The target is a bacteriophage protein from Burkholderiaceae.

Target sequence: MKIPGIEVGAVDPSWRMRTRPWLDMKTLKPVYSIEVREPEKKVWANIYTKDKGLMRFKTEQEAKAFFDGLKEKHHG

Starting nanobody, numbered sequentially along the chain: EVQLVESGGGLVQPGGSLTLSCAASGSTFSIDSMAWYRQAPGKKRELVAEIRGDGKTLYMDSVKGRFTISRDNAKNSVYLQMNSLRAEDTAVYYCAAGLDDGFYVSFLHWGQGTLVTVSS

Here is the predicted structure of the unmutated complex.
């Protein structure tokens, strides 16, 4: 696999997070995926869902908000 | 571990032509799409042209009919033929390479840039 992936249910919200830009080939505008990295590992993995594939957001802020929302499932 | 090296930039008069070249080396199995971007002073980097592994191309509107992107997969190289150059084409031109999934592309690798100056 050219870019590593991790299913959203396996993500630990305490891991490091960053956004990755993608070019939407139809609109020529950027969209953003979320990459996470376990503290002890070197490799960043993109968050995907089984039903929709790699998750992408219109803005970095939306991507960050989604990731922050994963912490609420721990309370909820 | 992909390196992209651009060449072919320089000073040219309006109406002139240049050919830019970009060679990829290293672990090139991770390259699906190659592209040229440019950045003029004080402006954001912008897509100029993109070419996919299947040969399909895409151009920004302002360069259509004047610029041609091509690639040589055996050499892992991409080229930009620039004709009818205008002052607004003055910029640093960057080669980019990355992965595409058919609808989106992420450019993972970037060259150092080559300067194109179009001036009388």
């Amino acid at each position: 696999m050219k870019i590593p992936g991790i299913e959203v249910g396996a993500v630990d919200p305490s891991w490091r997070m960053r956004t990755r830009p993608w070019l939407d080939m139809k609109t020529l505008k950027p969209v953003y995926s979320i990459e996470v990295r376990e503290p002890e590992k070197k490799v960043w993995a993109n968050i995907y869902t089984k039903d929709k594939g790699l998750m992408r957001f219109k803005t970095e802020q939306e991507a960050k908000a989604f990731f922050d929302g994963l912490k609420e499932k721990h309370h909820g | 571990e992909v390196q992209l090296v651009e060449s072919g930039g320089g000073l040219v008069q309006p109406g002139g032509s240049l050919t830019l070249s970009c060679a990829a080396s290293g672990s090139t199995f991770s390259i699906d799409s190659m592209a040229w971007y440019r950045q003029a002073p004080g402006k954001k980097r912008e897509l100029v042209a993109e070419i996919r592994g299947d040969g399909k191309t895409l151009y920004m509107d302002s360069v259509k009919g004047r610029f041609t992107i091509s690639r040589d997969n055996a050499k892992n190289s991409v080229y930009l033929q620039m004709n009818s150059l205008r002052a607004e084409d003055t910029a640093v031109y960057y080669c980019a390479a990355g992965l595409d999934d058919g609808f989106y592309v992420s450019f993972l690798h970037w060259g150092q840039g080559t300067l194109v100056t179009v001036s009388s």

Every structure and every effect on binding described here is computed, not measured.

What does Y104W do? The nanobody's Tyr104, in the CDR3 loop, rests against the target's Trp22, Asp24, Val31 and Arg56.

Result: The mutation is predicted to weaken binding greatly. The model finds no reliable placement for the variant, so its contacts are unknown, but the larger ring may suit this patch less well.

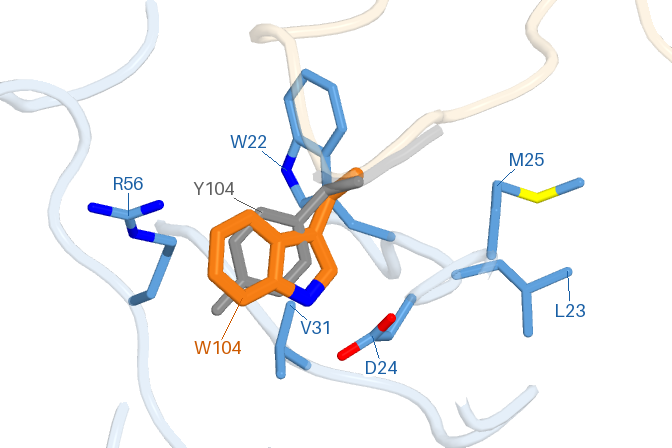
Y104W near target Trp22, Asp24, Val31 and Arg56, with the old side chain in gray, the new one in orange and target residues in blue. These views use one predicted model apiece and draw its polar contacts as dashes; the text follows the consensus of the predictions, so the two can differ.

How about Y104Q, which offers the same target residues a flexible amide in place of tyrosine's ring?

Result: This variant is also expected to be a much weaker binder, again with an uncertain binding position. Glutamine probably cannot replace the broad, flat packing surface of an aromatic ring.

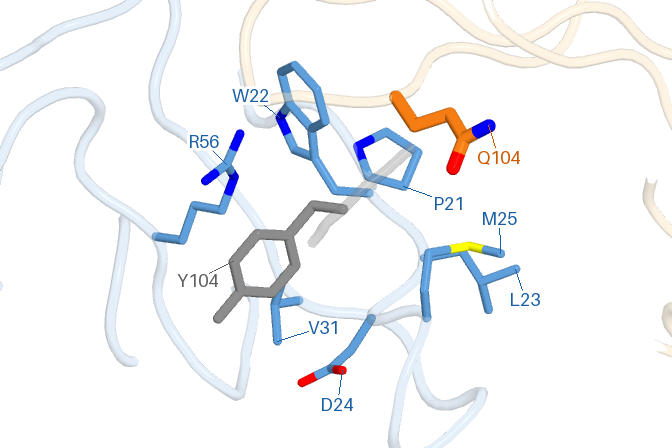
Y104Q overlaid on the working design's pose, near target Trp22, Asp24, Val31 and Arg56.

What happens with D32G? Asp32, in CDR1, forms a salt bridge with the target's Lys2.

Result: Predicted binding is about the same, and the starting sequence remains the working design. Gly32 makes no lasting contact with the target, which suggests that the bridge contributes little.

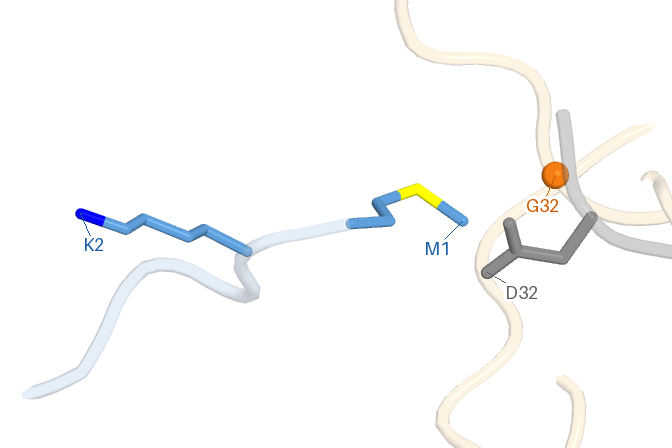
D32G beside target Met1 and Lys2.

How does V105W fare? Val105, in CDR3, makes a backbone-to-backbone hydrogen bond with Leu23 in a target strand and leans against the target's Met25.

Result: It is expected to hurt binding badly. No dependable complex emerges. Backbone pairing holds two chains close together, so a bulky indole may be hard to accommodate here.

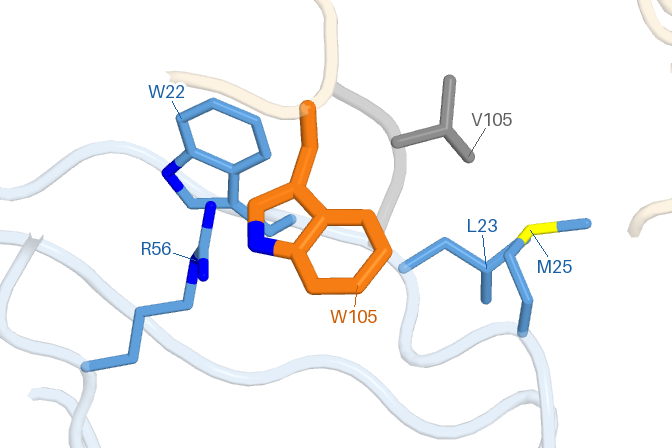
V105W overlaid on the working design's pose, near target Trp22, Leu23, Met25 and Arg56.

What if L58V accompanies V105W? Besides replacing the valine next to target Leu23 and Met25, this step shortens CDR2's Leu58, which touches target Leu28.

Result: The pair is predicted to weaken binding. The drop is smaller than with V105W alone, but neither variant can be placed reliably, so contacts cannot explain the difference.

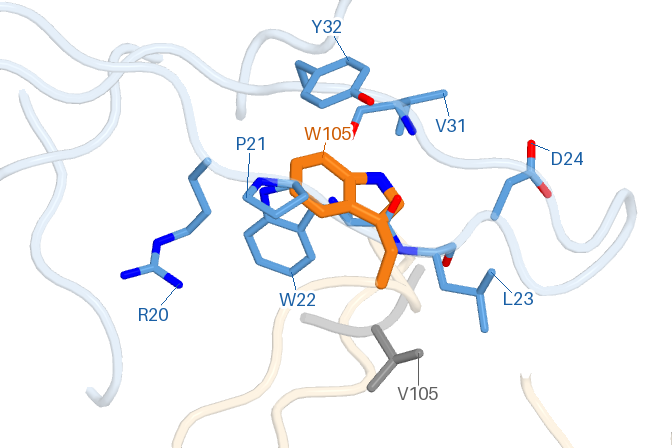
V105W in the double mutant, overlaid on the working design's pose near target Trp22, Leu23, Asp24 and Val31.

What about F103L? Phe103, in CDR3, hydrogen-bonds through its backbone to the backbone of target Met25.

Result: Binding is expected to stay much as it was, and the mutation is not kept. Leu103 makes the same bond, plausibly because a backbone interaction needs no ring. The bridge from binder Asp32 to target Lys2 disappears, again at little apparent cost.

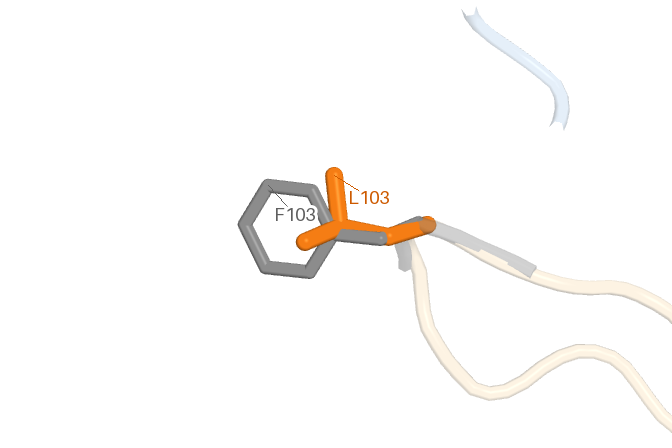
F103L, with no target residue near enough to be drawn.

What does D32Q do, putting a neutral amide where aspartate pairs with target Lys2?

Result: It leaves predicted binding essentially unchanged, so the working design stands. Gln32 lies against target Met1, and binder Leu99 loses touch with target Lys2. With aspartate, glycine and glutamine faring alike, position 32 seems to matter little.

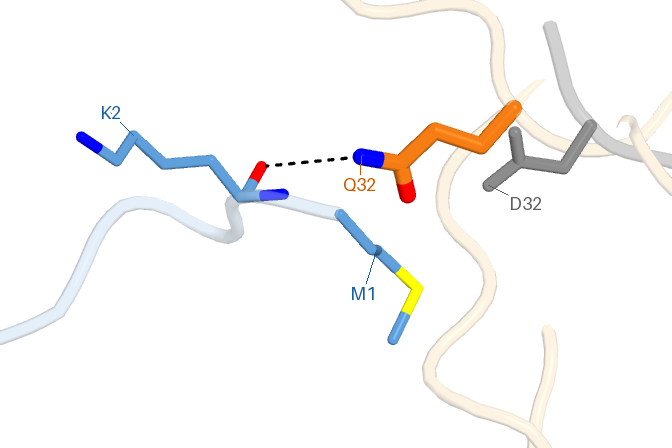
D32Q beside target Met1 and Lys2.

How do D100R and F103E work together in CDR3? Asp100 has no lasting target contact, while Phe103 has its backbone bond to target Met25.

Result: This step is predicted to strengthen binding greatly, and both mutations enter the working design. Glu103 keeps the backbone bond and adds packing and a salt bridge with target Lys26, although it sits near the like charge of target Asp24. Arg100 only grazes target Ile3 and Met25. Elsewhere, binder Met60 meets target Leu28 and binder Asp101 meets target Ile3 and Trp22, while binder Leu99 leaves target Lys2.

The new charge pair is a plausible source of the gain, but neither mutation is tested alone, so the credit cannot be divided.

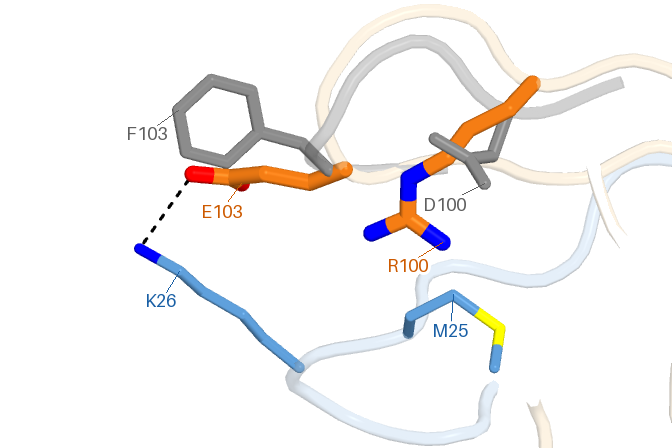
D100R and F103E with target Met25 and Lys26.

What comes of D101I with Y104W? In CDR3, Asp101 touches target Ile3 and Trp22 and forms a salt bridge with target Arg56, while Tyr104 sits on target Trp22, Asp24, Val31 and Arg56.

Result: The variant is expected to be a weaker binder than the working design. Ile101 keeps the packing but cannot form the bridge. Trp104 retains tyrosine's partners and also reaches target Leu54, so tryptophan can fit in this setting. Either the lost charge pair or the altered ring could be responsible.

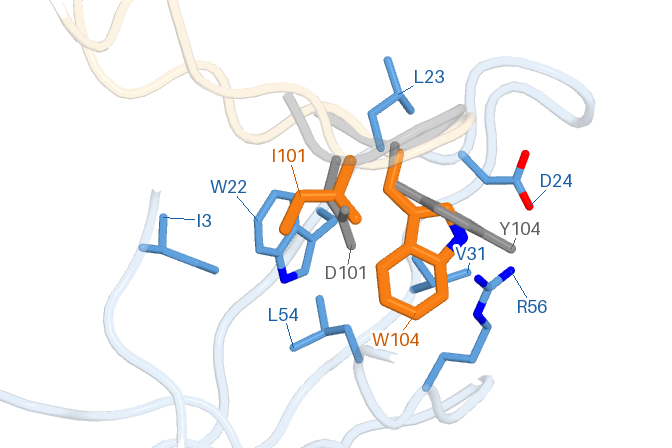
D101I and Y104W among target Ile3, Trp22, Asp24, Val31, Leu54 and Arg56.

How about Y104F with V105S? The first removes the hydroxyl from the ring lying on target Trp22, Asp24, Val31 and Arg56. The second puts a small polar residue where valine meets target Leu23 and Met25.

Result: Together they are expected to hurt binding. Both positions keep their partners, and binder Leu58 and Leu99 even gain contact with target Met25 and Trp22, respectively. The contacts do not explain the loss, though tyrosine's hydroxyl or valine's nonpolar, strand-favoring shape may matter.

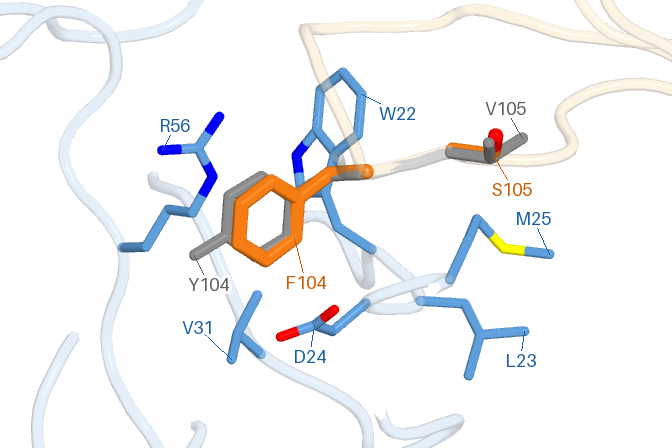
Y104F and V105S with target Trp22, Leu23, Asp24, Met25, Val31 and Arg56.

What do S30Y and D101M do? Ser30, in CDR1, has no stable contact with the target, whereas Asp101 touches target Ile3 and Trp22 and pairs with target Arg56.

Result: Binding is predicted to weaken. Tyr30 finds no steady partner, and Met101 preserves the packing without the salt bridge, while binder Tyr104 gains a hydrogen bond to target Arg56. Two nonpolar replacements now point toward a role for Asp101's charge, although each comes with a second mutation.

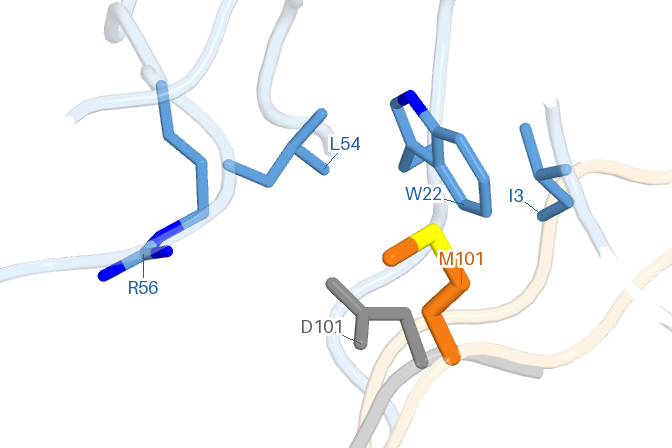
D101M near target Ile3, Trp22, Leu54 and Arg56.

What happens with L99W? Leu99, in CDR3, currently touches only the target's Ile3.

Result: The variant is expected to be a stronger binder and becomes the working design. Trp99 spreads across target Ile3, Pro4, Arg20 and Trp22, while binder Asp101 gives up its contact with Ile3. The gain belongs to this one mutation, probably because the broad indole covers surface that leucine cannot reach.

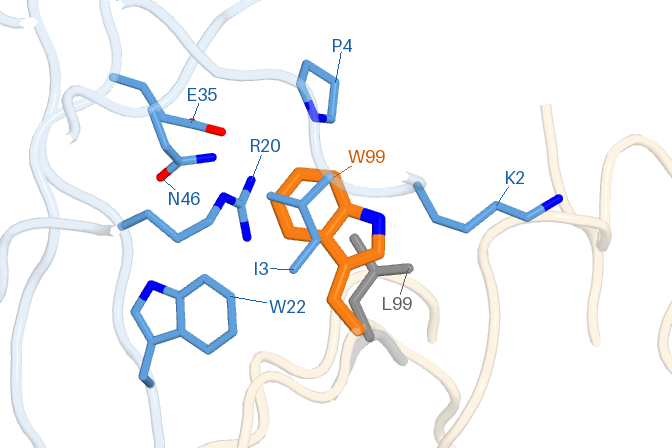
L99W with target Ile3, Pro4, Arg20 and Trp22.

How does W99E fare alongside V105L? Trp99 covers target Ile3, Pro4, Arg20 and Trp22, and Val105 adjoins target Leu23 and Met25.

Result: This step is predicted to weaken binding sharply. Glu99 touches target Ile3 and forms a salt bridge with Arg20, but no longer covers Pro4 or Trp22. Leu105 keeps valine's contacts. Binder Glu50, Met60 and Ser106 lose their packing against target Met25, Leu28 and Arg20, respectively. The bridge seems poor compensation for the lost packing, though the longer leucine may share the blame.

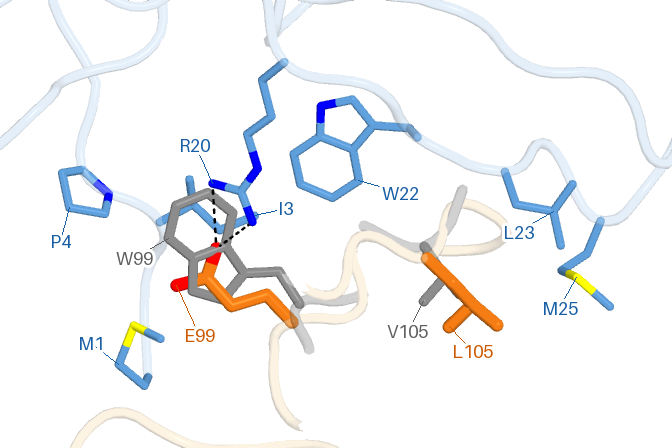
W99E and V105L near target Ile3, Pro4, Arg20, Trp22, Leu23 and Met25.

What about L58W with S106Y? Leu58 now only brushes target Met25. Ser106, in CDR3, nestles against target Arg20 and Trp22, hydrogen-bonding to Arg20 and to the backbone of target Pro21.

Result: The combination is expected to hurt binding. Trp58 lies against target Met25 and Leu28, and binder Leu47 also reaches Met25. Tyr106 touches target Arg20, Pro21 and Trp22 and still bonds to Arg20, but loses the bond to Pro21. Binder Met60 and Leu108 part from target Leu28 and Arg20, respectively. The bigger rings may be displacing useful interactions as they add their own.

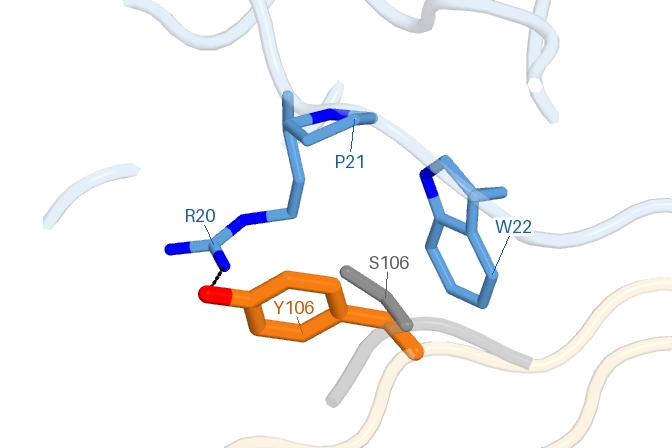
S106Y beside target Arg20, Pro21 and Trp22.

What follows from D101R and S106G? Asp101 rests on target Trp22 and bridges to target Arg56, while Ser106 holds hydrogen bonds to target Arg20 and Pro21.

Result: A much weaker binder is expected. Arg101 touches target Ile3 and Trp22 and hydrogen-bonds to target Tyr48, but the salt bridge is gone. Gly106 loses both of serine's bonds and merely skims target Pro21 and Trp22. Binder Tyr104 gains a hydrogen bond to target Arg56, and binder Trp99 loses target Arg20. Reversing a complementary charge and removing serine's hydroxyl could both contribute.

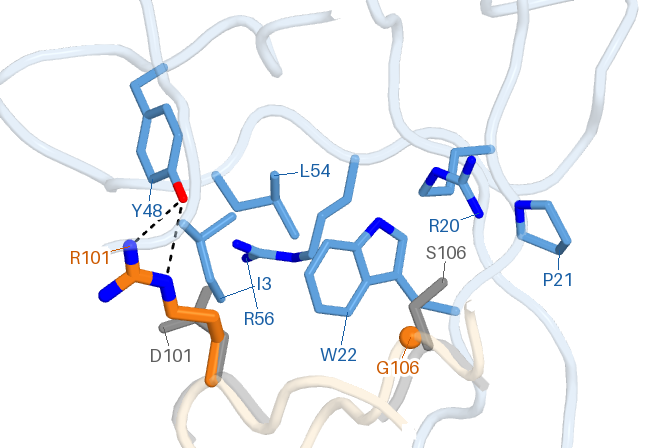
D101R and S106G among target Ile3, Arg20, Pro21, Trp22, Tyr48 and Arg56.

What if W99E is paired with V105S? This replaces the ring over target Ile3, Pro4, Arg20 and Trp22, and shrinks the valine next to target Leu23 and Met25.

Result: The mutations are predicted to weaken binding substantially. Glu99 again touches target Ile3 and bridges to Arg20, Ser105 retains valine's partners, and binder Ser106 loses its packing against target Arg20. A large loss with either leucine or serine at 105 casts suspicion on the shared W99E, without isolating it.

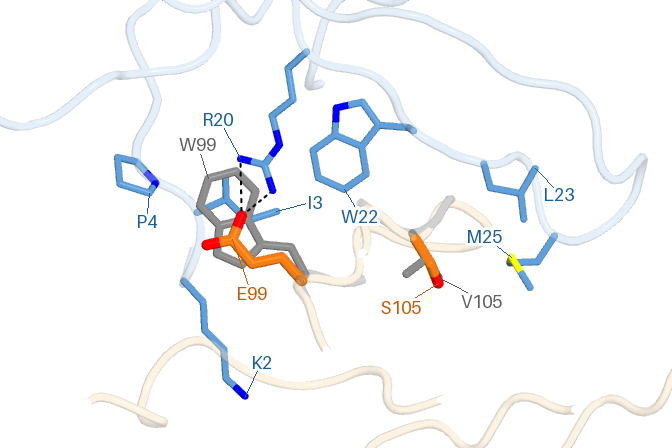
W99E and V105S near target Ile3, Pro4, Arg20, Trp22, Leu23 and Met25.

How do F29L and V105Y fare? Phe29, in CDR1, has no persistent target contact, and Val105 bonds to target Leu23's backbone while touching target Met25.

Result: They are expected to hurt binding severely. Leu29 just brushes target Met1, and Tyr105 keeps valine's contacts. Binder Asp101 regains target Ile3, but binder Glu50 and Met60 lose target Met25 and Leu28. A large ring at 105 may disturb neighboring packing, consistent with V105W, although an effect of F29L on the nanobody itself cannot be excluded.

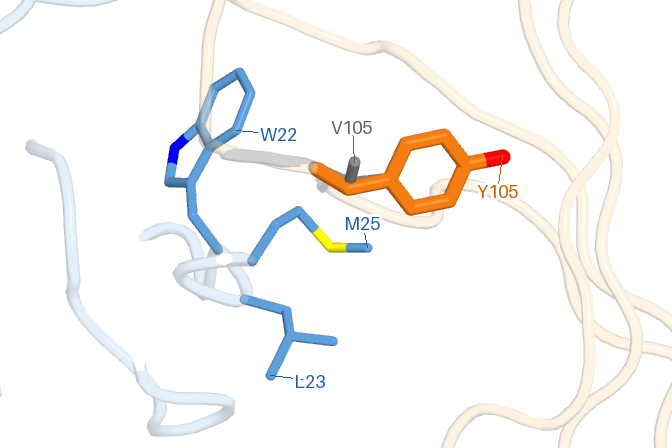
V105Y beside target Trp22, Leu23 and Met25.

The best design overall carries L99W, D100R and F103E, and is predicted to bind much more strongly than the starting nanobody.

Final sequence: EVQLVESGGGLVQPGGSLTLSCAASGSTFSIDSMAWYRQAPGKKRELVAEIRGDGKTLYMDSVKGRFTISRDNAKNSVYLQMNSLRAEDTAVYYCAAGWRDGEYVSFLHWGQGTLVTVSS

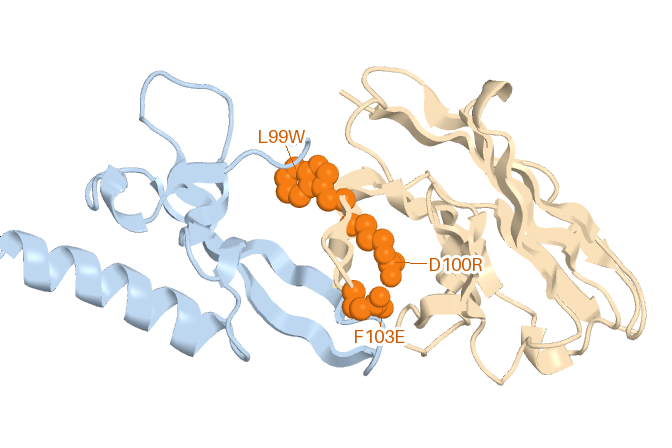
The whole final complex, with the target in pale blue, the binder in pale orange and side chains that differ from the start as orange spheres.

The predictions favor a binder whose CDR3 runs along the target from Arg20 to Lys26. In the confidently modelled final interface, binder positions 103 and 105 pair their backbones with target Met25 and Leu23. Binder Glu50, Met60 and Leu108 add support against target Met25, Leu28 and Arg20, respectively.

The clearest side-chain preferences come from single mutations. Position 99 favors a broad tryptophan over target Ile3, Pro4, Arg20 and Trp22. Position 104 favors tyrosine over tryptophan or glutamine, and position 105 favors compact valine over tryptophan.

Paired mutations suggest, less firmly, an aspartate at 101 facing target Arg56, a small hydrogen-bonding serine at 106, and glutamate at 103 together with arginine at 100. Glu103 stays against target Lys26, although their salt bridge is not evident in the final model. Binder position 32 tolerates both replacements tried.

The predictions argue against large rings at 105, against giving up the negative charge at 101 or serine's hydrogen bonds at 106, and against trading Trp99's packing for a salt bridge. Extra contacts alone are a poor guide, since several variants gain them and are still expected to bind more weakly.